The target is a bacterial DUF4442 domain-containing protein.

Target sequence: MASSPGTRLLSLWRRLSALPGGEWLFAKIFARTVPYSGSVRPRIKVLEPGHAEVEIPDIRANRQHLGSVHAIALMNVAEMASGLAMMAGLPENIRGIVTTLSMTYHKKARGTIRAVSRVTVPTVTADQDFEVIAECFDPSGTKVATGKVLWRLGPAR

Starting binder sequence: SDEEEEAFIEKVESRVVPYLLSLEDKDEPFSKETLKKIIKKAEKAREILEKKEKDDDVEDPEELKLMIQFFKAIIKLLKEDLNQ

Predicted structure:
Amino acid sequence: MASSPGTRLLSLWRRLSALPGGEWLFAKIFARTVPYSGSVRPRIKVLEPGHAEVEIPDIRANRQHLGSVHAIALMNVAEMASGLAMMAGLPENIRGIVTTLSMTYHKKARGTIRAVSRVTVPTVTADQDFEVIAECFDPSGTKVATGKVLWRLGPAR
Amino acid sequence: SDEEEEAFIEKVESRVVPYLLSLEDKDEPFSKETLKKIIKKAEKAREILEKKEKDDDVEDPEELKLMIQFFKAIIKLLKEDLNQ
């Protein structure tokens, strides 16, 4: 998520997640807003300033040819969780873009994968680089991948 | 089906999302006339989905249930707002 009105996004999440079916609707709206990321069919599970958790399903479209969840799908959901966690805590006038994305893959990923990102959201007064970590877990709680996402943050111009 | 889902989501987004966001911005409340229009469309959407639920060839029954539950909840919220 290159830039997003964090306060509005968080407000929408809070209203929808309180309703039956609201997580589903939020995911569909998110997929329309960010079509590329929508291709891995993410479900947001937690969205708070500095904390986001996003799931992607273990479906054929997300798998590599040997049956595990594709490395790029893991990269996508890690980037997604990092951006959501950070942007939900930033003022609407702050924009961000990923400049470096580094992934370490620890184990084959099978089952529904949950990417978790926790960050102390910075105060942004001028252009700066900021690294956010996201970790991907399988249903047994095993960490299957770690993403390090470098964001270029700054006031909207 | 994907095209139908896309059109349905766009309709929900264009009508329901602005309402939900407006609940935090008390400077621009929705009029009773607008609320009634949103309720009418949400009720029609719920009805269409419930008819589809009776169909044996529903591709994703769990998703359809969530959609129906959502519209029931939003209609209740809108009606409560209308009666204030």

Every structure and binding effect described here comes from computational prediction of the complex, not from measurement.

The first step is Glu33Ala/Asp55Asn, in the binder's second helix and a loop, where neither residue steadily touches the target. In simulations, the variant is predicted to bind more favorably than the starting design and becomes the baseline. The new residues make no steady contact either, so the benefit is presumably indirect. Elsewhere, binder Asp60 and Glu62 gain salt bridges to target Arg43 and binder Leu66 settles against target Glu23, while binder Leu21 loses its packing on target Leu12.

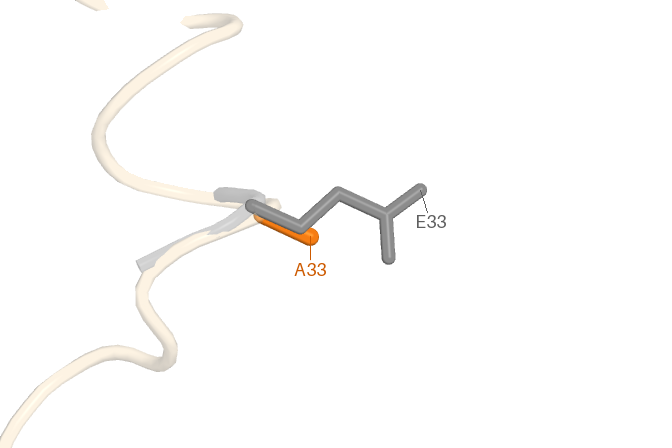
Glu33Ala, with no target residue near enough to draw; close-ups show old side chains in gray, new ones in orange and target residues in blue. Only one of the repeated predictions is pictured each time, with dashes for its possible hydrogen bonds; only those that persist from model to model count as bonds in the text.

Next comes Phe8Ile/Glu24Asp, both in the binder's first helix. Phe8 has no steady partner, while Glu24 hydrogen-bonds to target Ser11 and rests against Arg15. The predicted outcome is a gain in binding, and both replacements join the baseline. Ile8 stays off the target, Asp24 forms a salt bridge with Arg15, and binder Glu13 gains packing against target Leu25 and Lys28. The shorter acid may present its charge better to the arginine, though the credit cannot be divided between the replacements.

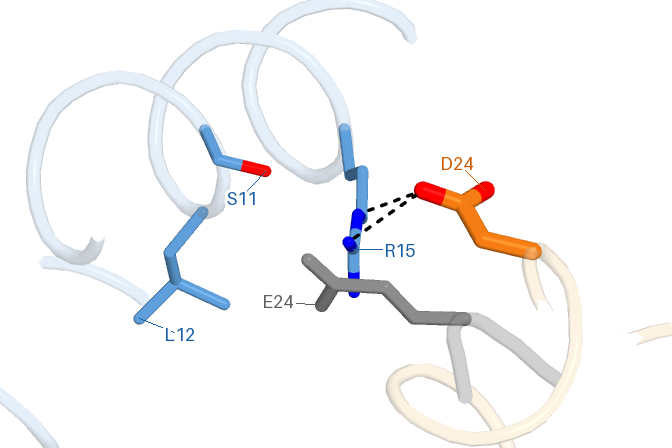
Glu24Asp beside target Ser11, Leu12 and Arg15.

Leu66Tyr changes a leucine in the binder's third helix that lies against target Glu23. The binder's modelled hold is much weaker, with no reliable docking arrangement. This spot may suit leucine's size and greasy surface better than a long, rigid ring with a polar tip.

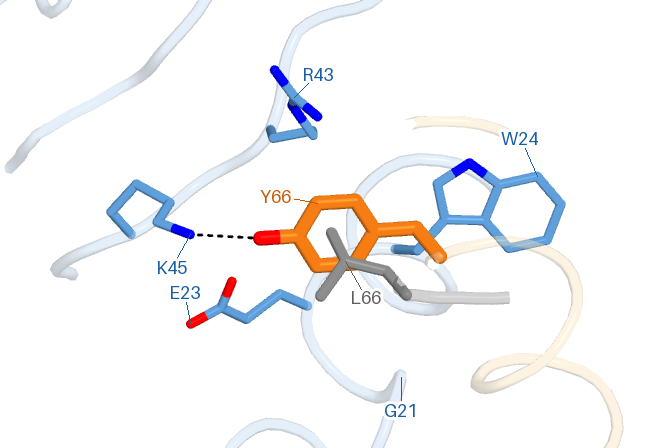
Leu66Tyr near target Gly21, Glu23 and Trp24.

Further along that helix, Ala73Glu replaces a methyl group that sits against target Pro20. The variant is predicted to bind less favorably than the baseline. Glu73 still touches the proline, but binder Phe70 loses its backbone hydrogen bond to it, and binder Glu13 loses its packing on target Leu25 and salt bridge to Lys28. A larger side chain probably nudges the helix away from this target loop.

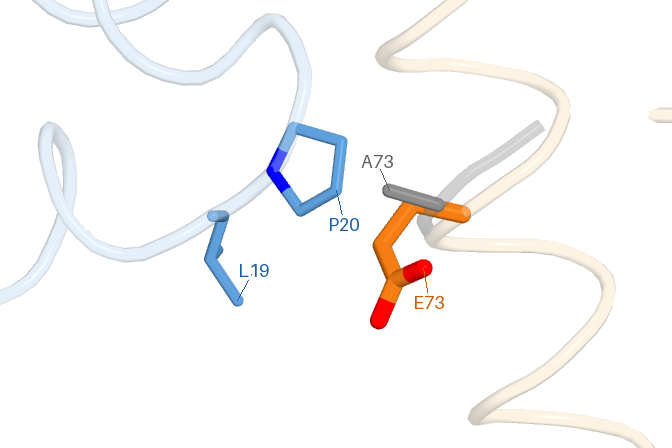
Ala73Glu beside target Leu19 and Pro20.

Leu66Arg/Phe70Trp alters both the binder's contact with target Glu23 and the ring that nestles against target Gly21, Gly22, Trp24 and Leu25. The computed outcome is a large loss of binding, and no convincing complex emerges. Glycines let a ring lie close to the backbone, a fit that tryptophan might overfill, although burying an arginine could also be responsible.

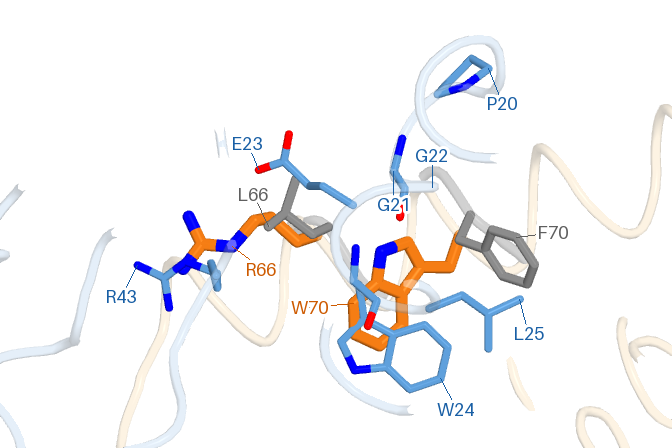
Phe70Trp and Leu66Arg overlaid on the baseline pose, near target Pro20 through Leu25 and Arg43.

Glu59Lys/Glu62Asn replaces two binder acids. Glu59, in a loop, pairs with target Arg41 and touches target Ile59. Glu62, in the third helix, pairs with target Arg43 and hydrogen-bonds to Thr112, though it also sits near the like-charged target Glu55. The predicted hold is far weaker, and the binder finds no dependable position. Reversing one charge and removing the other likely sacrifices attraction to the arginines.

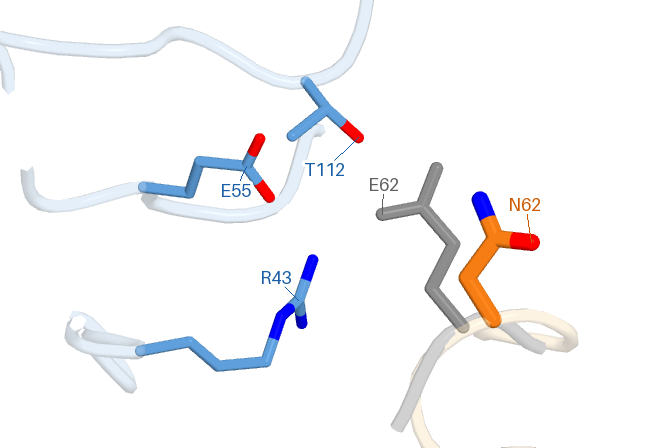
Glu62Asn overlaid on the baseline pose, near target Arg43, Glu55 and Thr112.

In Leu21Phe/Asp60Gly, the binder's leucine only grazes target Leu12, while its loop aspartate pairs with target Arg43 and touches Pro57 and Ile59. In simulations, the variant is predicted to bind much less favorably than the baseline. Phe21 does reach target Ser11 and Leu12, and binder Glu63 gains a salt bridge to target Lys28. However, Gly60 has no steady contact, binder Glu13 lets go of Lys28, and binder Val17 leaves target Leu25. These losses, perhaps with a floppier loop, seem to outweigh the added packing.

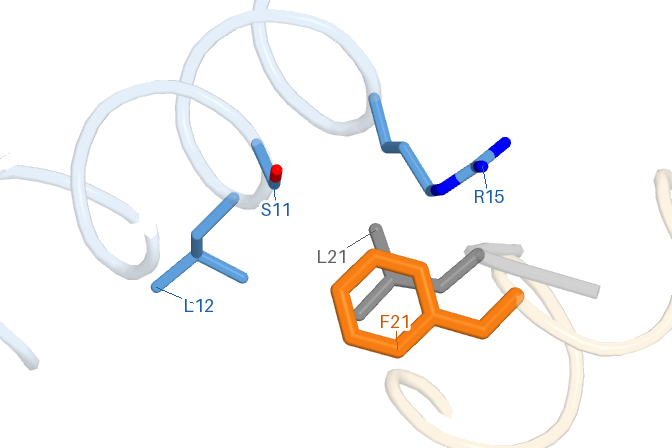
Leu21Phe beside target Ser11, Leu12 and Arg15.

Leu20Trp/Leu66Asn changes the binder leucines that meet target Leu19 and Glu23, respectively. The expected outcome is a steep loss of binding, with no trustworthy placement. Tryptophan may crowd the first helix's contact, or asparagine may offer too little nonpolar surface in the third.

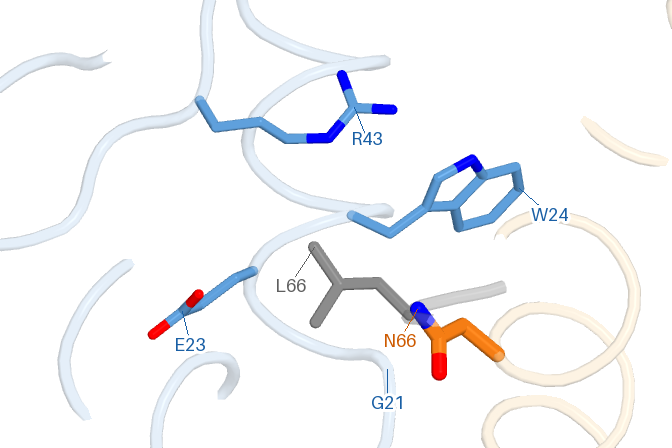
Leu66Asn near target Gly21, Glu23, Trp24 and Arg43.

Val17Met/Leu66Asp pairs a change at the binder's contact with target Glu23 with one at a valine resting on target Leu25 and Ile29. The modelled hold is much weaker, and the docking is uncertain. Aspartate would bring negative charge near target Glu23, and methionine may be too long for the valine's place. No alternative to Leu66 has held up, though only tyrosine was tested alone.

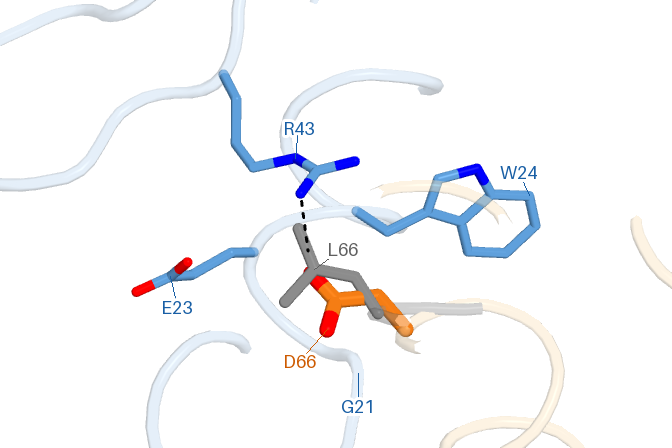
Leu66Asp near target Gly21, Glu23, Trp24 and Arg43.

Glu13Asp/Ala73Lys involves the binder's alanine at target Pro20 and a glutamate that packs along target Leu25 and Lys28 while forming salt bridges to Lys28 and Arg32. The variant is computed to bind far less favorably and has no reliable pose. Aspartate keeps the charge but may lack the reach, while lysine again puts a long side chain beside the proline.

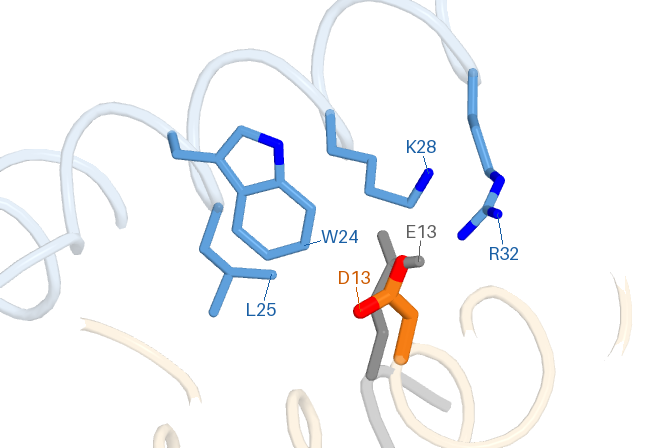
Glu13Asp near target Trp24, Leu25, Lys28 and Arg32.

Glu59Arg/Glu62Arg returns to the binder acids paired with target Arg41 and Arg43. The predicted outcome is a large loss of binding, without a credible complex. Arginines facing arginines should repel, which fits the earlier suggestion that this patch favors negative charge.

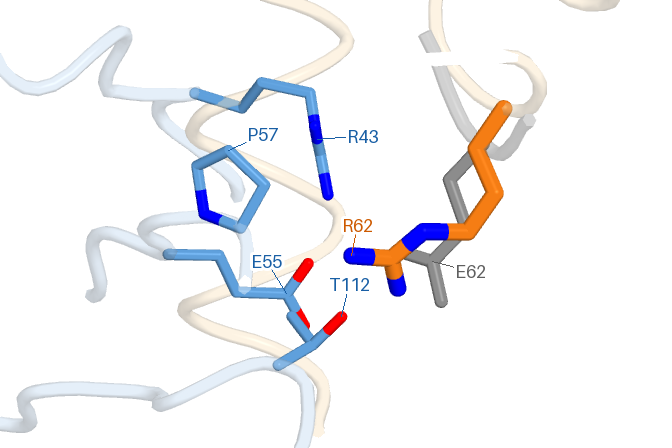
Glu62Arg overlaid on the baseline pose, near target Arg43, Glu55, Pro57 and Thr112.

Met67Asn/Phe70Tyr changes a binder methionine lying on target Trp24 and the ring that covers target Gly21, Gly22, Trp24 and Leu25. The computed hold is far weaker, and the binder's placement is unresolved. Asparagine would cover the tryptophan poorly, and tyrosine's hydroxyl may find neither room nor a partner. Either could explain the result.

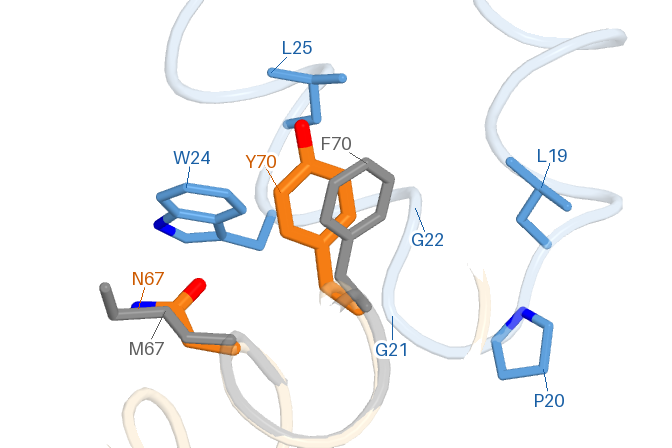
Phe70Tyr and Met67Asn overlaid on the baseline pose, near target Leu19 through Gly22, Trp24 and Leu25.

In Leu21Ala/Phe71Tyr, the binder's leucine brushes target Leu12 and its phenylalanine rests on target Trp24. The variant is expected to bind much less favorably than the baseline, with no dependable docking. The modest original contacts hardly explain so large a drop, so the binder's own packing may be disturbed.

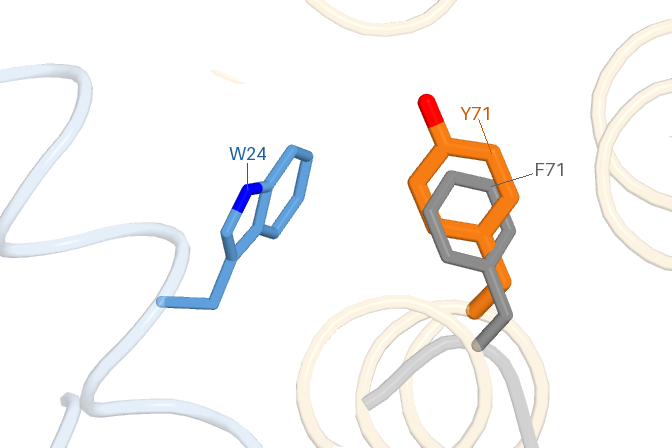
Phe71Tyr beside target Trp24.

Pro18Ile replaces a proline within the binder's first helix that has no steady target contact. The predicted outcome is a gain in binding, making this the new baseline. Ile18 also stays clear of the target, but binder Glu10 now packs on target Arg32, Val17 on target Leu12, and Leu20 on target Arg15. In exchange, Val17 leaves target Leu25, and binder Glu59 and Asp60 give up contacts with target Ile59 and Arg43, respectively. Proline lacks the backbone hydrogen that a helix needs for regular bonding, so removing it may let the helix seat better.

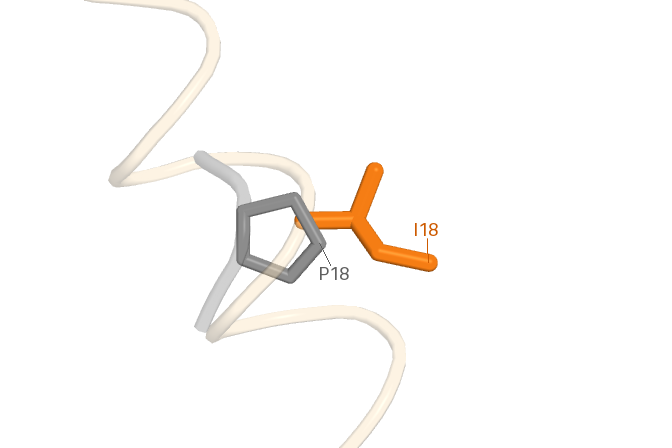
Pro18Ile, with no target residue near enough to draw.

Leu20Ala/Ile74Leu changes a binder leucine now lying against target Arg15 and Leu16, and a third-helix isoleucine that skims target Leu19. The modelled hold is much weaker, and the binder shifts. Ala20 only grazes target Leu25, and Leu74 has no steady partner. New contacts form elsewhere, but binder Glu10 and Glu13 lose their interactions with target Arg32. Shrinking Leu20 plausibly removes a hydrophobic anchor, though the second replacement may contribute.

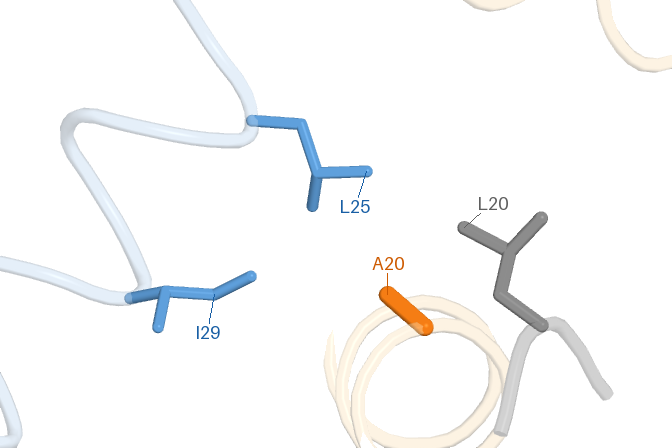
Leu20Ala near target Leu25 and Ile29.

Glu13Gln/Leu23Ile alters the binder acid that bridges target Lys28 and Arg32, along with a leucine that touches target Arg15 and hydrogen-bonds to it through the backbone. In simulations, the variant is predicted to bind far less favorably than the baseline. Gln13 keeps only the packing on target Leu25, and Ile23 still touches Arg15 but loses the hydrogen bond. Together with the aspartate variant, this suggests that position 13 needs both length and charge, although neither replacement was tested alone.

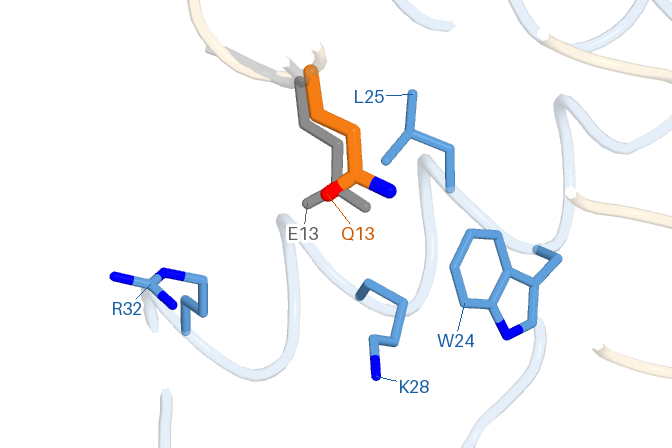
Glu13Gln near target Trp24, Leu25, Lys28 and Arg32.

Ala73Ile revisits the binder's contact with target Pro20. The computed outcome is a large loss of binding, with no convincing pose. Since acidic, basic and now hydrophobic side chains all accompany losses here, size is the likeliest common problem.

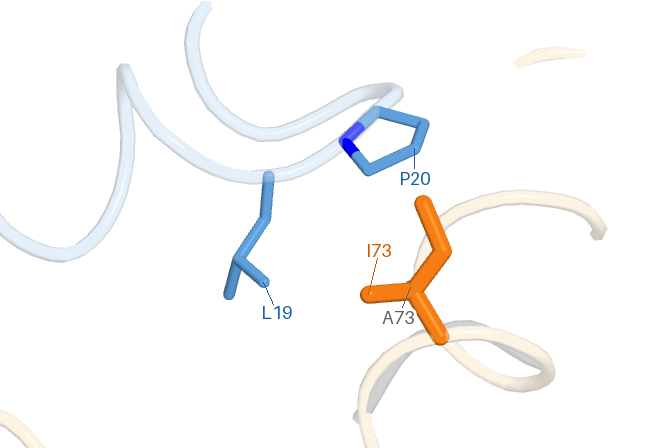
Ala73Ile overlaid on the baseline pose, beside target Leu19 and Pro20.

The best design overall carries Phe8Ile/Pro18Ile/Glu24Asp/Glu33Ala/Asp55Asn. It is predicted to bind far better than the starting binder, through a confidently modelled interface.

Final binder sequence: SDEEEEAIIEKVESRVVIYLLSLDDKDEPFSKATLKKIIKKAEKAREILEKKEKNDDVEDPEELKLMIQFFKAIIKLLKEDLNQ

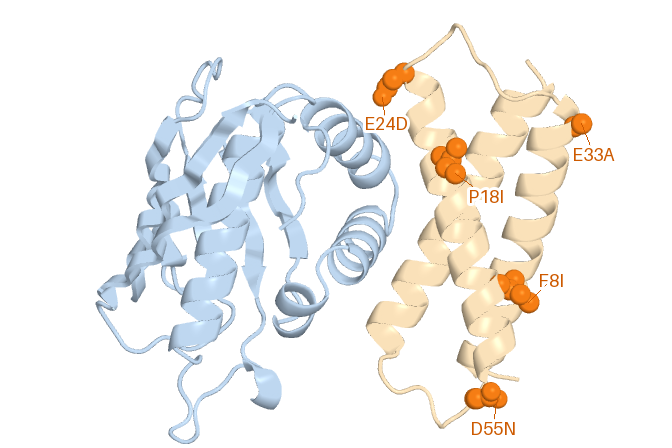
The final complex, with the target in pale blue, the binder in pale orange and the changed side chains as orange spheres.

The predictions favor a binder that meets this target with two helices, combining snug hydrophobic packing with well-placed acids. On the first helix, Val17, Leu20 and Leu21 cover target Leu12, Leu16 and Ile29. Glu13 supplies a long acid for target Lys28 and Arg32, with Glu10 resting on the latter. Leu23 contacts target Arg15, while Asp24 forms a salt bridge with it and hydrogen-bonds to target Ser11.

On the third helix, the models favor a plain phenylalanine at position 70 against target Leu16, Leu19, Gly21, Gly22 and Leu25. Leu66 lies on target Gly21, Met67 and Glu63 meet target Trp24, and a small alanine at position 73 fits against target Pro20. Acids at binder positions 59, 60 and 62 also appear worth keeping, although they are not steady contacts in the final model.

The predictions disfavor enlarging Ala73, putting bulky or polar residues in place of the hydrophobic anchors, shortening or neutralizing Glu13, and pointing positive charge at target Arg41 and Arg43, though much of that evidence comes from paired replacements. They also favor looking beyond the contact surface, as removing the first helix's proline improves modelled binding from a position that makes no steady contact with the target.